The target is YC6258_04159, a UPF0225 protein from Gammaproteobacteria. The sequence used here may be a single domain of it.

Target sequence: MTISVCPCGLGKTYQQCCGRYIEAGLPAPTPEALMRSRYCAYALKKITYLRKTWHPENCPELDLDELNSVEWIGLTVIHTEAGFKKGLVEFRARYRSAQGEGELHERSLFQKLKNRWVYVRPQSETP

Starting minibinder, 66 residues: NKKAEKEVEKLMREIKKEGKKTGVKDRKGRKKLIKKYKEKLPDLFNFLEKYYPNLEKFLFLAFISI

The site on the target has two main parts. Helices and strands form a largely hydrophobic pocket lined by M35, R38, Y39, Y42, W72, F91 and L104, with V70 and Y95 nearby. A loop and the helix after it present an acidic stretch that includes E57, E61, D63 and E66. The binder meets the pocket with its C-terminal end, and the acidic stretch mainly with helix 2 and the loop leading into it.

All structures and binding outcomes here are computed predictions, not measurements. Each trial makes one edit to the template, meaning the best design so far, and is compared with it.

## Tyrosine at position 30

What happens when an arginine in binder helix 2 becomes tyrosine? With R30Y, predicted affinity decreases sharply. R30 forms a salt bridge with target E66 and a hydrogen bond to the backbone of target E61, whereas the variant cannot be placed reliably on the target. A neutral ring is probably a poor substitute for a flexible cation beside this acidic stretch. The template keeps R30.

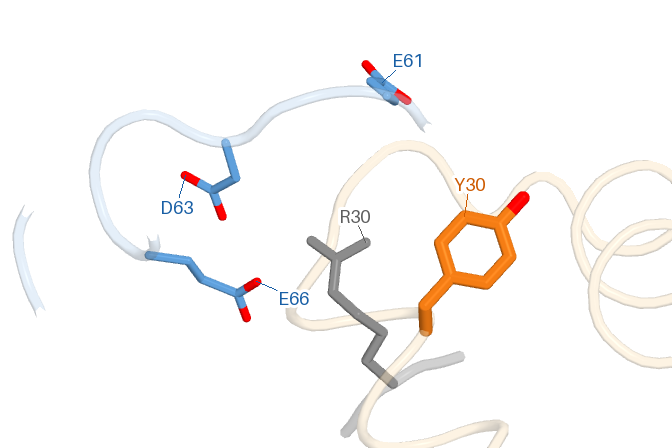
R30Y near target E61, D63 and E66, with the old side chain in gray, the new one in orange and target residues in blue. Here and below, any dashes link polar atoms that lie close in one sampled model; the text goes by what most predictions agree on, which may be fewer bonds.

## Alanine at position 60

How much does the ring at position 60 in binder helix 4 matter? F60A leaves predicted affinity about the same and is not kept. F60 rests against target E66, while alanine makes no lasting contact. Elsewhere, binder K20 gains contact with target P122, and binder R30 loses its hydrogen bond to target E61. An aromatic ring against a glutamate seems to contribute little.

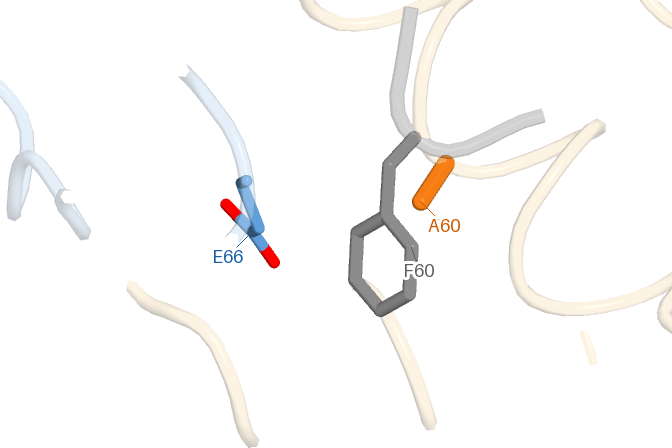
F60A beside target E66.

## Proline at position 30

What does proline do in binder helix 2? R30P is predicted to bind more weakly, so the template stands. Proline cannot reproduce arginine's bonds to target E61 and E66, and no dependable binding arrangement emerges. It also lacks a backbone NH and may disturb the helix, though that effect cannot be separated from the loss of the charge.

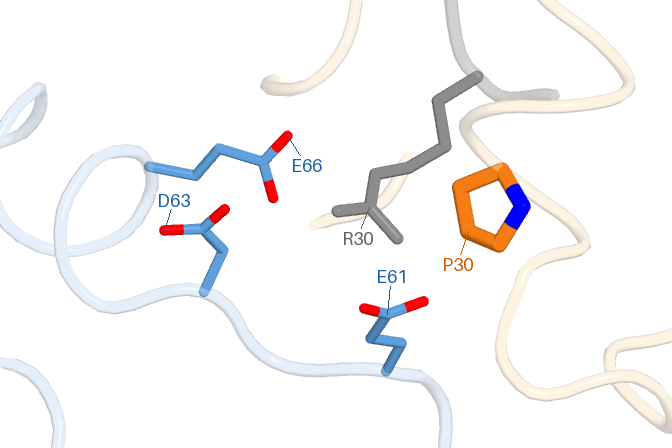
R30P with target E61, D63 and E66.

## Isoleucine at position 61

Does the branching of a side chain in binder helix 4 make a difference? The predicted effect of L61I is positive, and the edit enters the template. Both leucine and isoleucine lie against target V70 and Y95, so the contacts do not explain the gain. Branching closer to the backbone may simply fit this hydrophobic patch better.

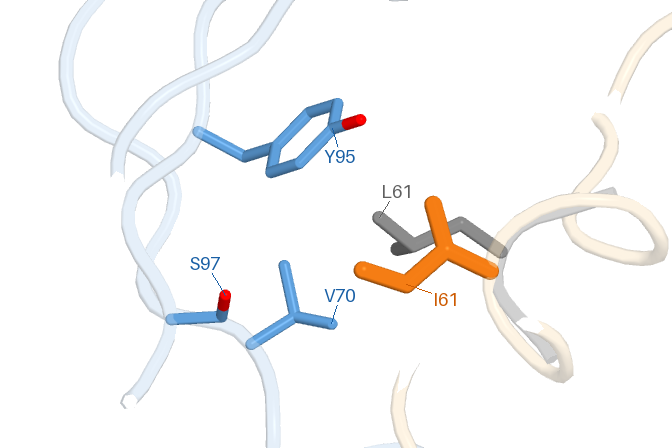
L61I near target V70, Y95 and S97.

## Glutamate at position 66

How does the pocket respond to a charged side chain on the binder's C-terminal residue? I66E is expected to hurt badly and is dropped. I66 nestles among target M35, R38, Y39, Y42, W72, F91 and L104, and its backbone hydrogen bonds to target E106. With glutamate, the binder's placement becomes uncertain. The likely cost is stripping water from a carboxylate to bury it among mostly nonpolar groups.

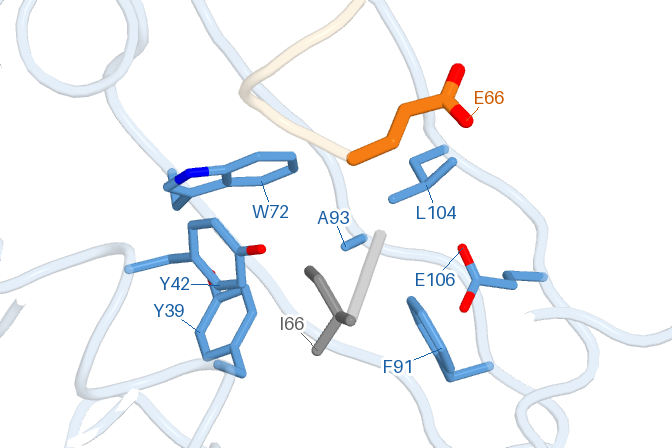
I66E laid onto the template's pose, among target Y39, Y42, W72, F91, A93, L104 and E106.

## Tryptophan at position 66

What about a large aromatic side chain in the same place? I66W is far inferior by the score, and isoleucine stays. Where I66 sits between the pocket's helices and strands, the tryptophan variant yields no trustworthy complex. Hydrophobic character alone appears insufficient, perhaps because the double ring is too bulky for the space.

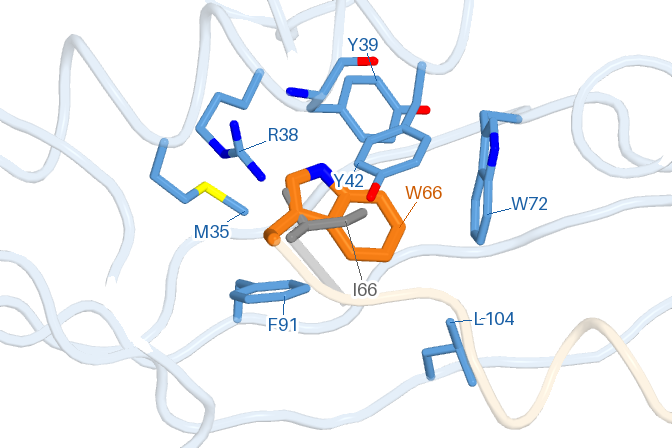
I66W with target M35, R38, Y39, Y42, W72, F91 and L104.

## Isoleucine at position 25

What follows when a lysine in the binder loop before helix 2 becomes isoleucine? Predicted affinity decreases with K25I, which is set aside. K25 runs along target N58 and P60 and hydrogen bonds to the backbone of target E57. Isoleucine retains the P60 contact and a backbone-to-backbone bond with target E61, but loses E57 and N58. Binder R27 also stops packing against target D63, while binder D26 is no longer close in charge to target E61. Lysine seems useful for both its reach and its polar tip.

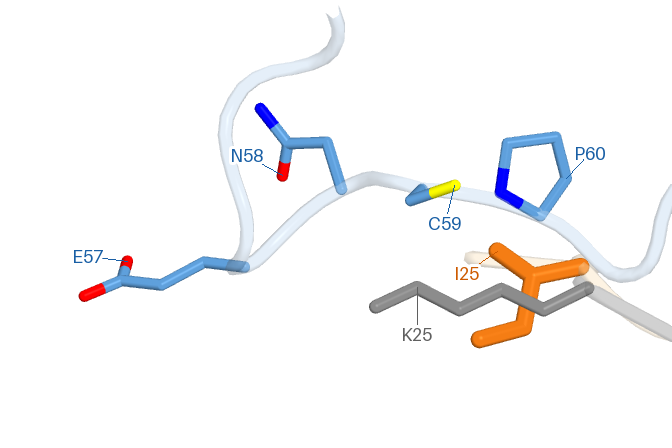
K25I alongside target E57, N58, C59 and P60.

## Phenylalanine at position 30

How does a purely nonpolar ring fare in binder helix 2? R30F has a strongly negative predicted effect and is not adopted. Phenylalanine can supply neither the salt bridge to target E66 nor the hydrogen bond to target E61, and the complex is left poorly defined. Tyrosine, proline and phenylalanine all remove a positive charge, which suggests a shared cause for their losses.

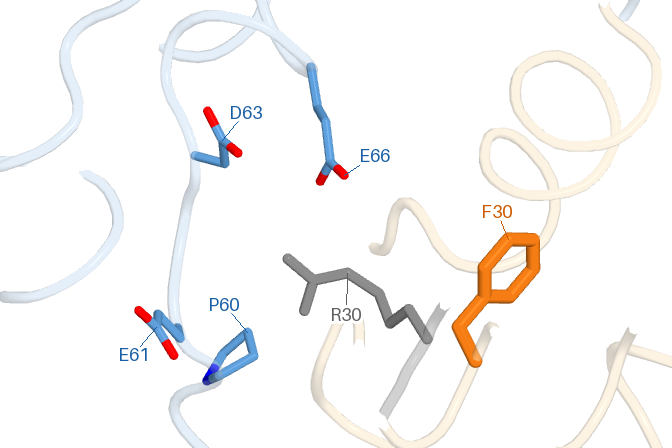
R30F near target P60, E61, D63 and E66.

## Arginine at position 60

What does a positive charge do at this spot in binder helix 4? F60R is predicted to bind more tightly and becomes the template. Arginine lies against target E66 as phenylalanine does, and adds a salt bridge to it. Meanwhile, binder S65 gains a hydrogen bond to target Y119, and binder I66 loses touch with target W72. Since removing the ring with alanine changes little, the gain plausibly comes from the new charge pair.

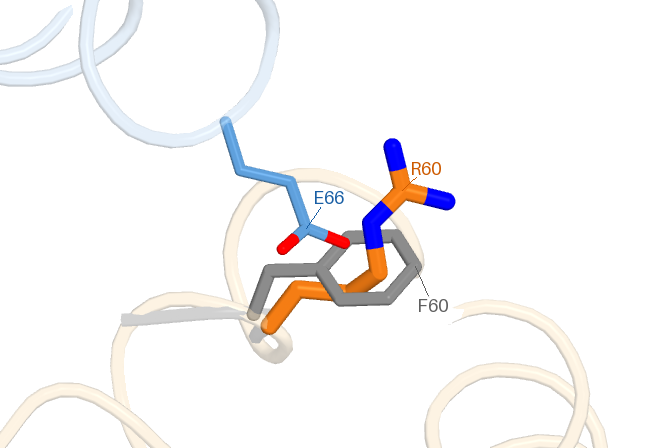
F60R beside target E66.

## Alanine at position 26

What comes of removing a binder acid that sits next to a target acid? With D26A, predicted affinity decreases steeply, so D26 remains. This loop residue touches target E61 despite their like charges, and the alanine variant has no reliable bound position. The contacts do not account for the result. Aspartate just before a helix often caps its first turn, so D26 may be supporting the binder's own shape.

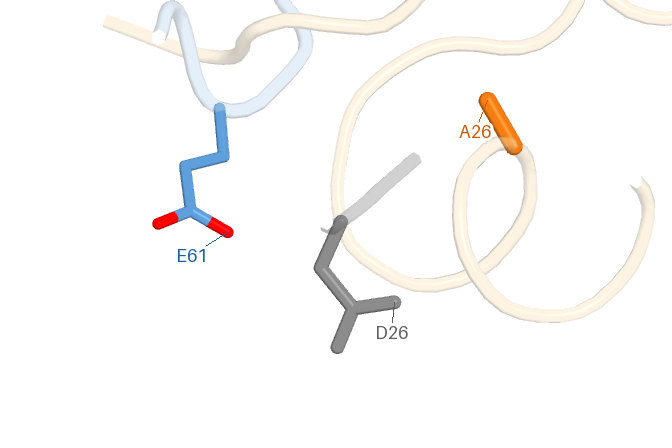
D26A laid onto the template's pose, next to target E61.

## Asparagine at position 51

Does an edit in binder helix 3 register at the interface? Y51N is about level with the template by the score and is not carried forward. Neither residue makes a persistent contact with the target, which fits the outcome. Other contacts reshuffle: binder K20 gains a hydrogen bond to target Q123 and binder I66 regains target W72, while the hydrogen bonds from binder R27 to target E61 and binder S65 to target Y119 disappear.

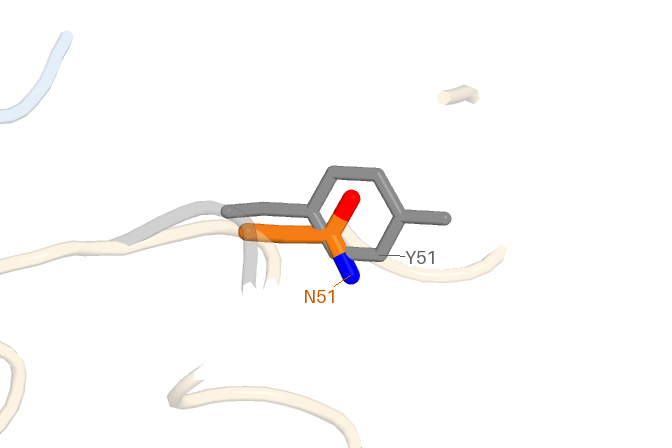
Y51N, with no target residue close enough to be drawn.

## Alanine at position 53

What is the effect of replacing the proline in the loop after binder helix 3? P53A is predicted to bind much more weakly, and the template is unchanged. P53 only grazes target Q99, yet without it the binder cannot be positioned with any certainty. So light a contact hardly explains the loss. Proline restricts the backbone and may hold the turn that positions helix 4.

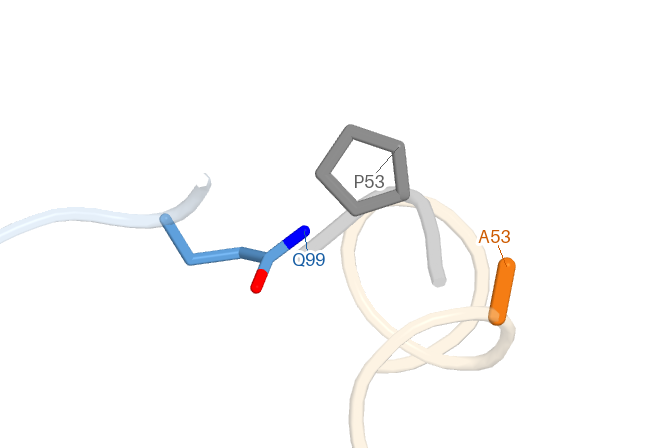
P53A laid onto the template's pose, near target Q99.

## Phenylalanine at position 25

How does an aromatic ring compare with the binder's loop lysine? K25F is expected to hurt a great deal and is discarded. K25 touches target E57, N58, P60 and E61, while the variant gives no convincing complex to compare. Like isoleucine, phenylalanine has no side-chain donor for the E57 backbone, and its rigid bulk may explain the larger penalty.

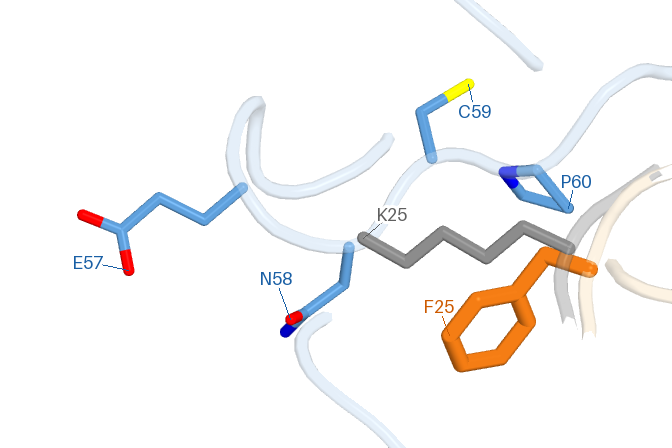
K25F laid onto the template's pose, alongside target E57, N58, C59 and P60.

## Asparagine at position 27

What changes with a shorter, neutral residue at the start of binder helix 2? R27N has essentially no predicted effect, so the template stays as it is. R27 packs against target D63 and forms a salt bridge with it. Asparagine gives up both and leans on target E61, keeping the backbone hydrogen bond to that residue. Binder D26 and R30 lose their own contacts with E61. The D63 salt bridge appears dispensable, or else the rearrangement offsets its loss.

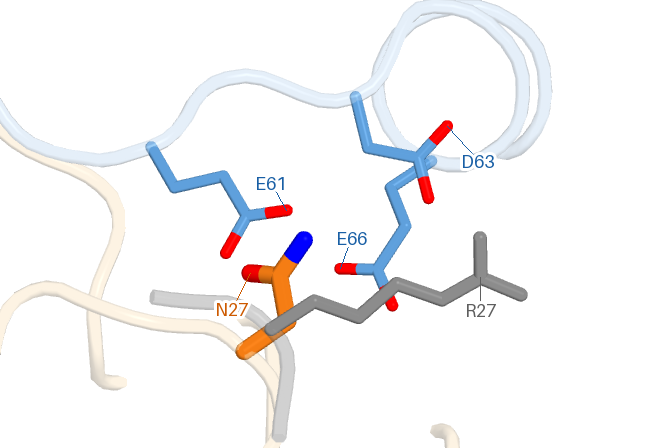
R27N with target E61, D63 and E66.

## Lysine at position 27

Does the kind of positive side chain matter here? R27K is superior by the score and joins the template. Lysine makes the same contacts as arginine: a backbone hydrogen bond to target E61, plus packing and a salt bridge with target D63. That leaves the gain unexplained, although lysine's smaller charged tip may be easier to accommodate.

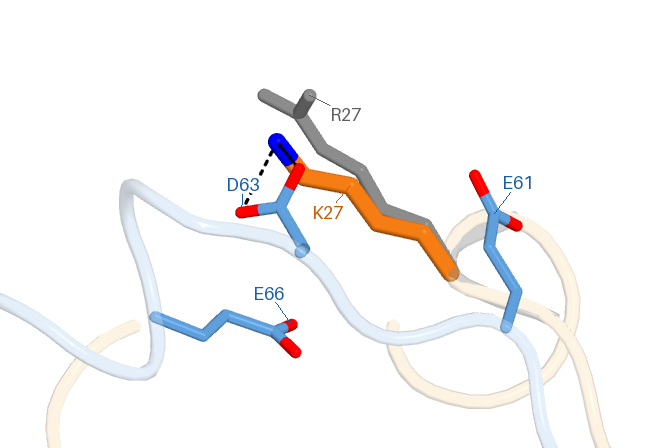
R27K with target E61, D63 and E66.

## Leucine at position 20

What happens when a lysine in binder helix 1 turns nonpolar? Predicted affinity increases with K20L, and the template takes up the edit. Both side chains rest on target P122, but leucine is plausibly the better partner for proline's hydrocarbon ring. Farther away, the backbone of binder P53 gains a hydrogen bond to target Q99, binder I66 touches target W72 again, and binder S65 loses its hydrogen bond to target Y119.

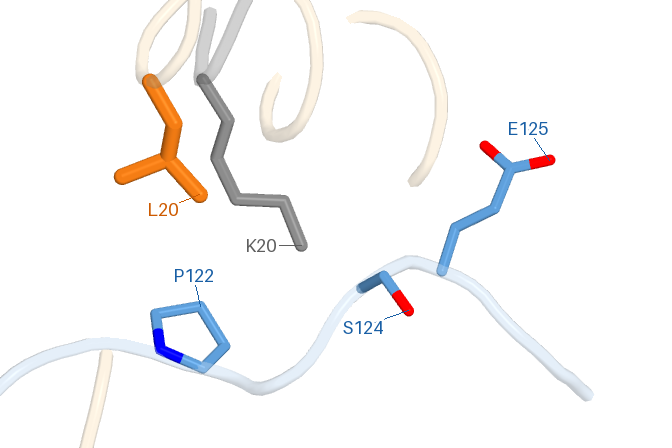
K20L near target P122, S124 and E125.

## Phenylalanine at position 66

How does a single aromatic ring fare in the pocket? The predicted effect of I66F is negative, and isoleucine is retained. Phenylalanine touches all of isoleucine's packing partners and reaches target A93 too, but its backbone loses the hydrogen bonds to target R38 and E106. The backbone of binder S65 bonds to R38 instead, and binder P53 and F58 gain packing with target Q99 and Y95, respectively. The larger ring may displace the end of the chain, at a cost that the added contacts do not repay.

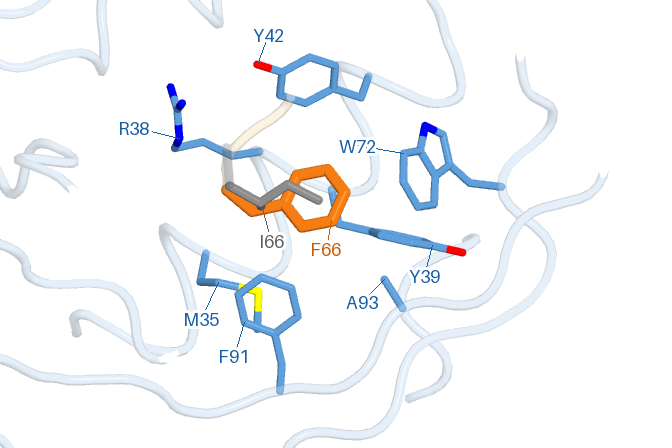
I66F among target M35, R38, Y39, Y42, W72, F91 and A93.

## What the target wants

The best design carries K20L, R27K, F60R and L61I. It is predicted to bind far more tightly than the start, and its interface is modelled with confidence.

Final sequence: NKKAEKEVEKLMREIKKEGLKTGVKDKKGRKKLIKKYKEKLPDLFNFLEKYYPNLEKFLRIAFISI

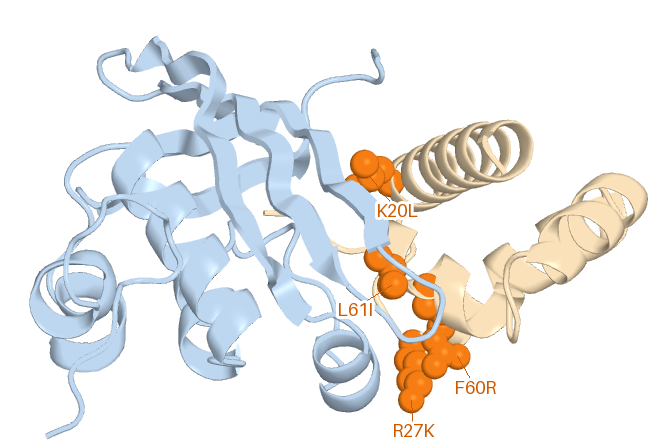
The whole final complex, with the target in pale blue, the binder in pale orange and the side chains that differ from the start as orange spheres.

In the pocket, the predictions favor a compact hydrophobic anchor: isoleucine at binder position 66, with its backbone bonded to target R38 and E106. Glutamate and aromatic rings are disfavored there. On the other nonpolar surfaces, they favor isoleucine at binder position 61 against target V70 and Y95, and leucine at position 20 against target P122.

Along the acidic stretch, the predictions favor long, positive side chains. Binder R30 and R60 both pair with target E66, binder K25 reaches the backbone of target E57, and lysine at the more tolerant position 27 pairs with target D63. Hydrophobic or aromatic replacements at binder positions 25 and 30 are expected to hurt. The predictions also favor keeping binder D26 and P53, which look expendable from their contacts but may shape the loops that bring the other side chains to the target.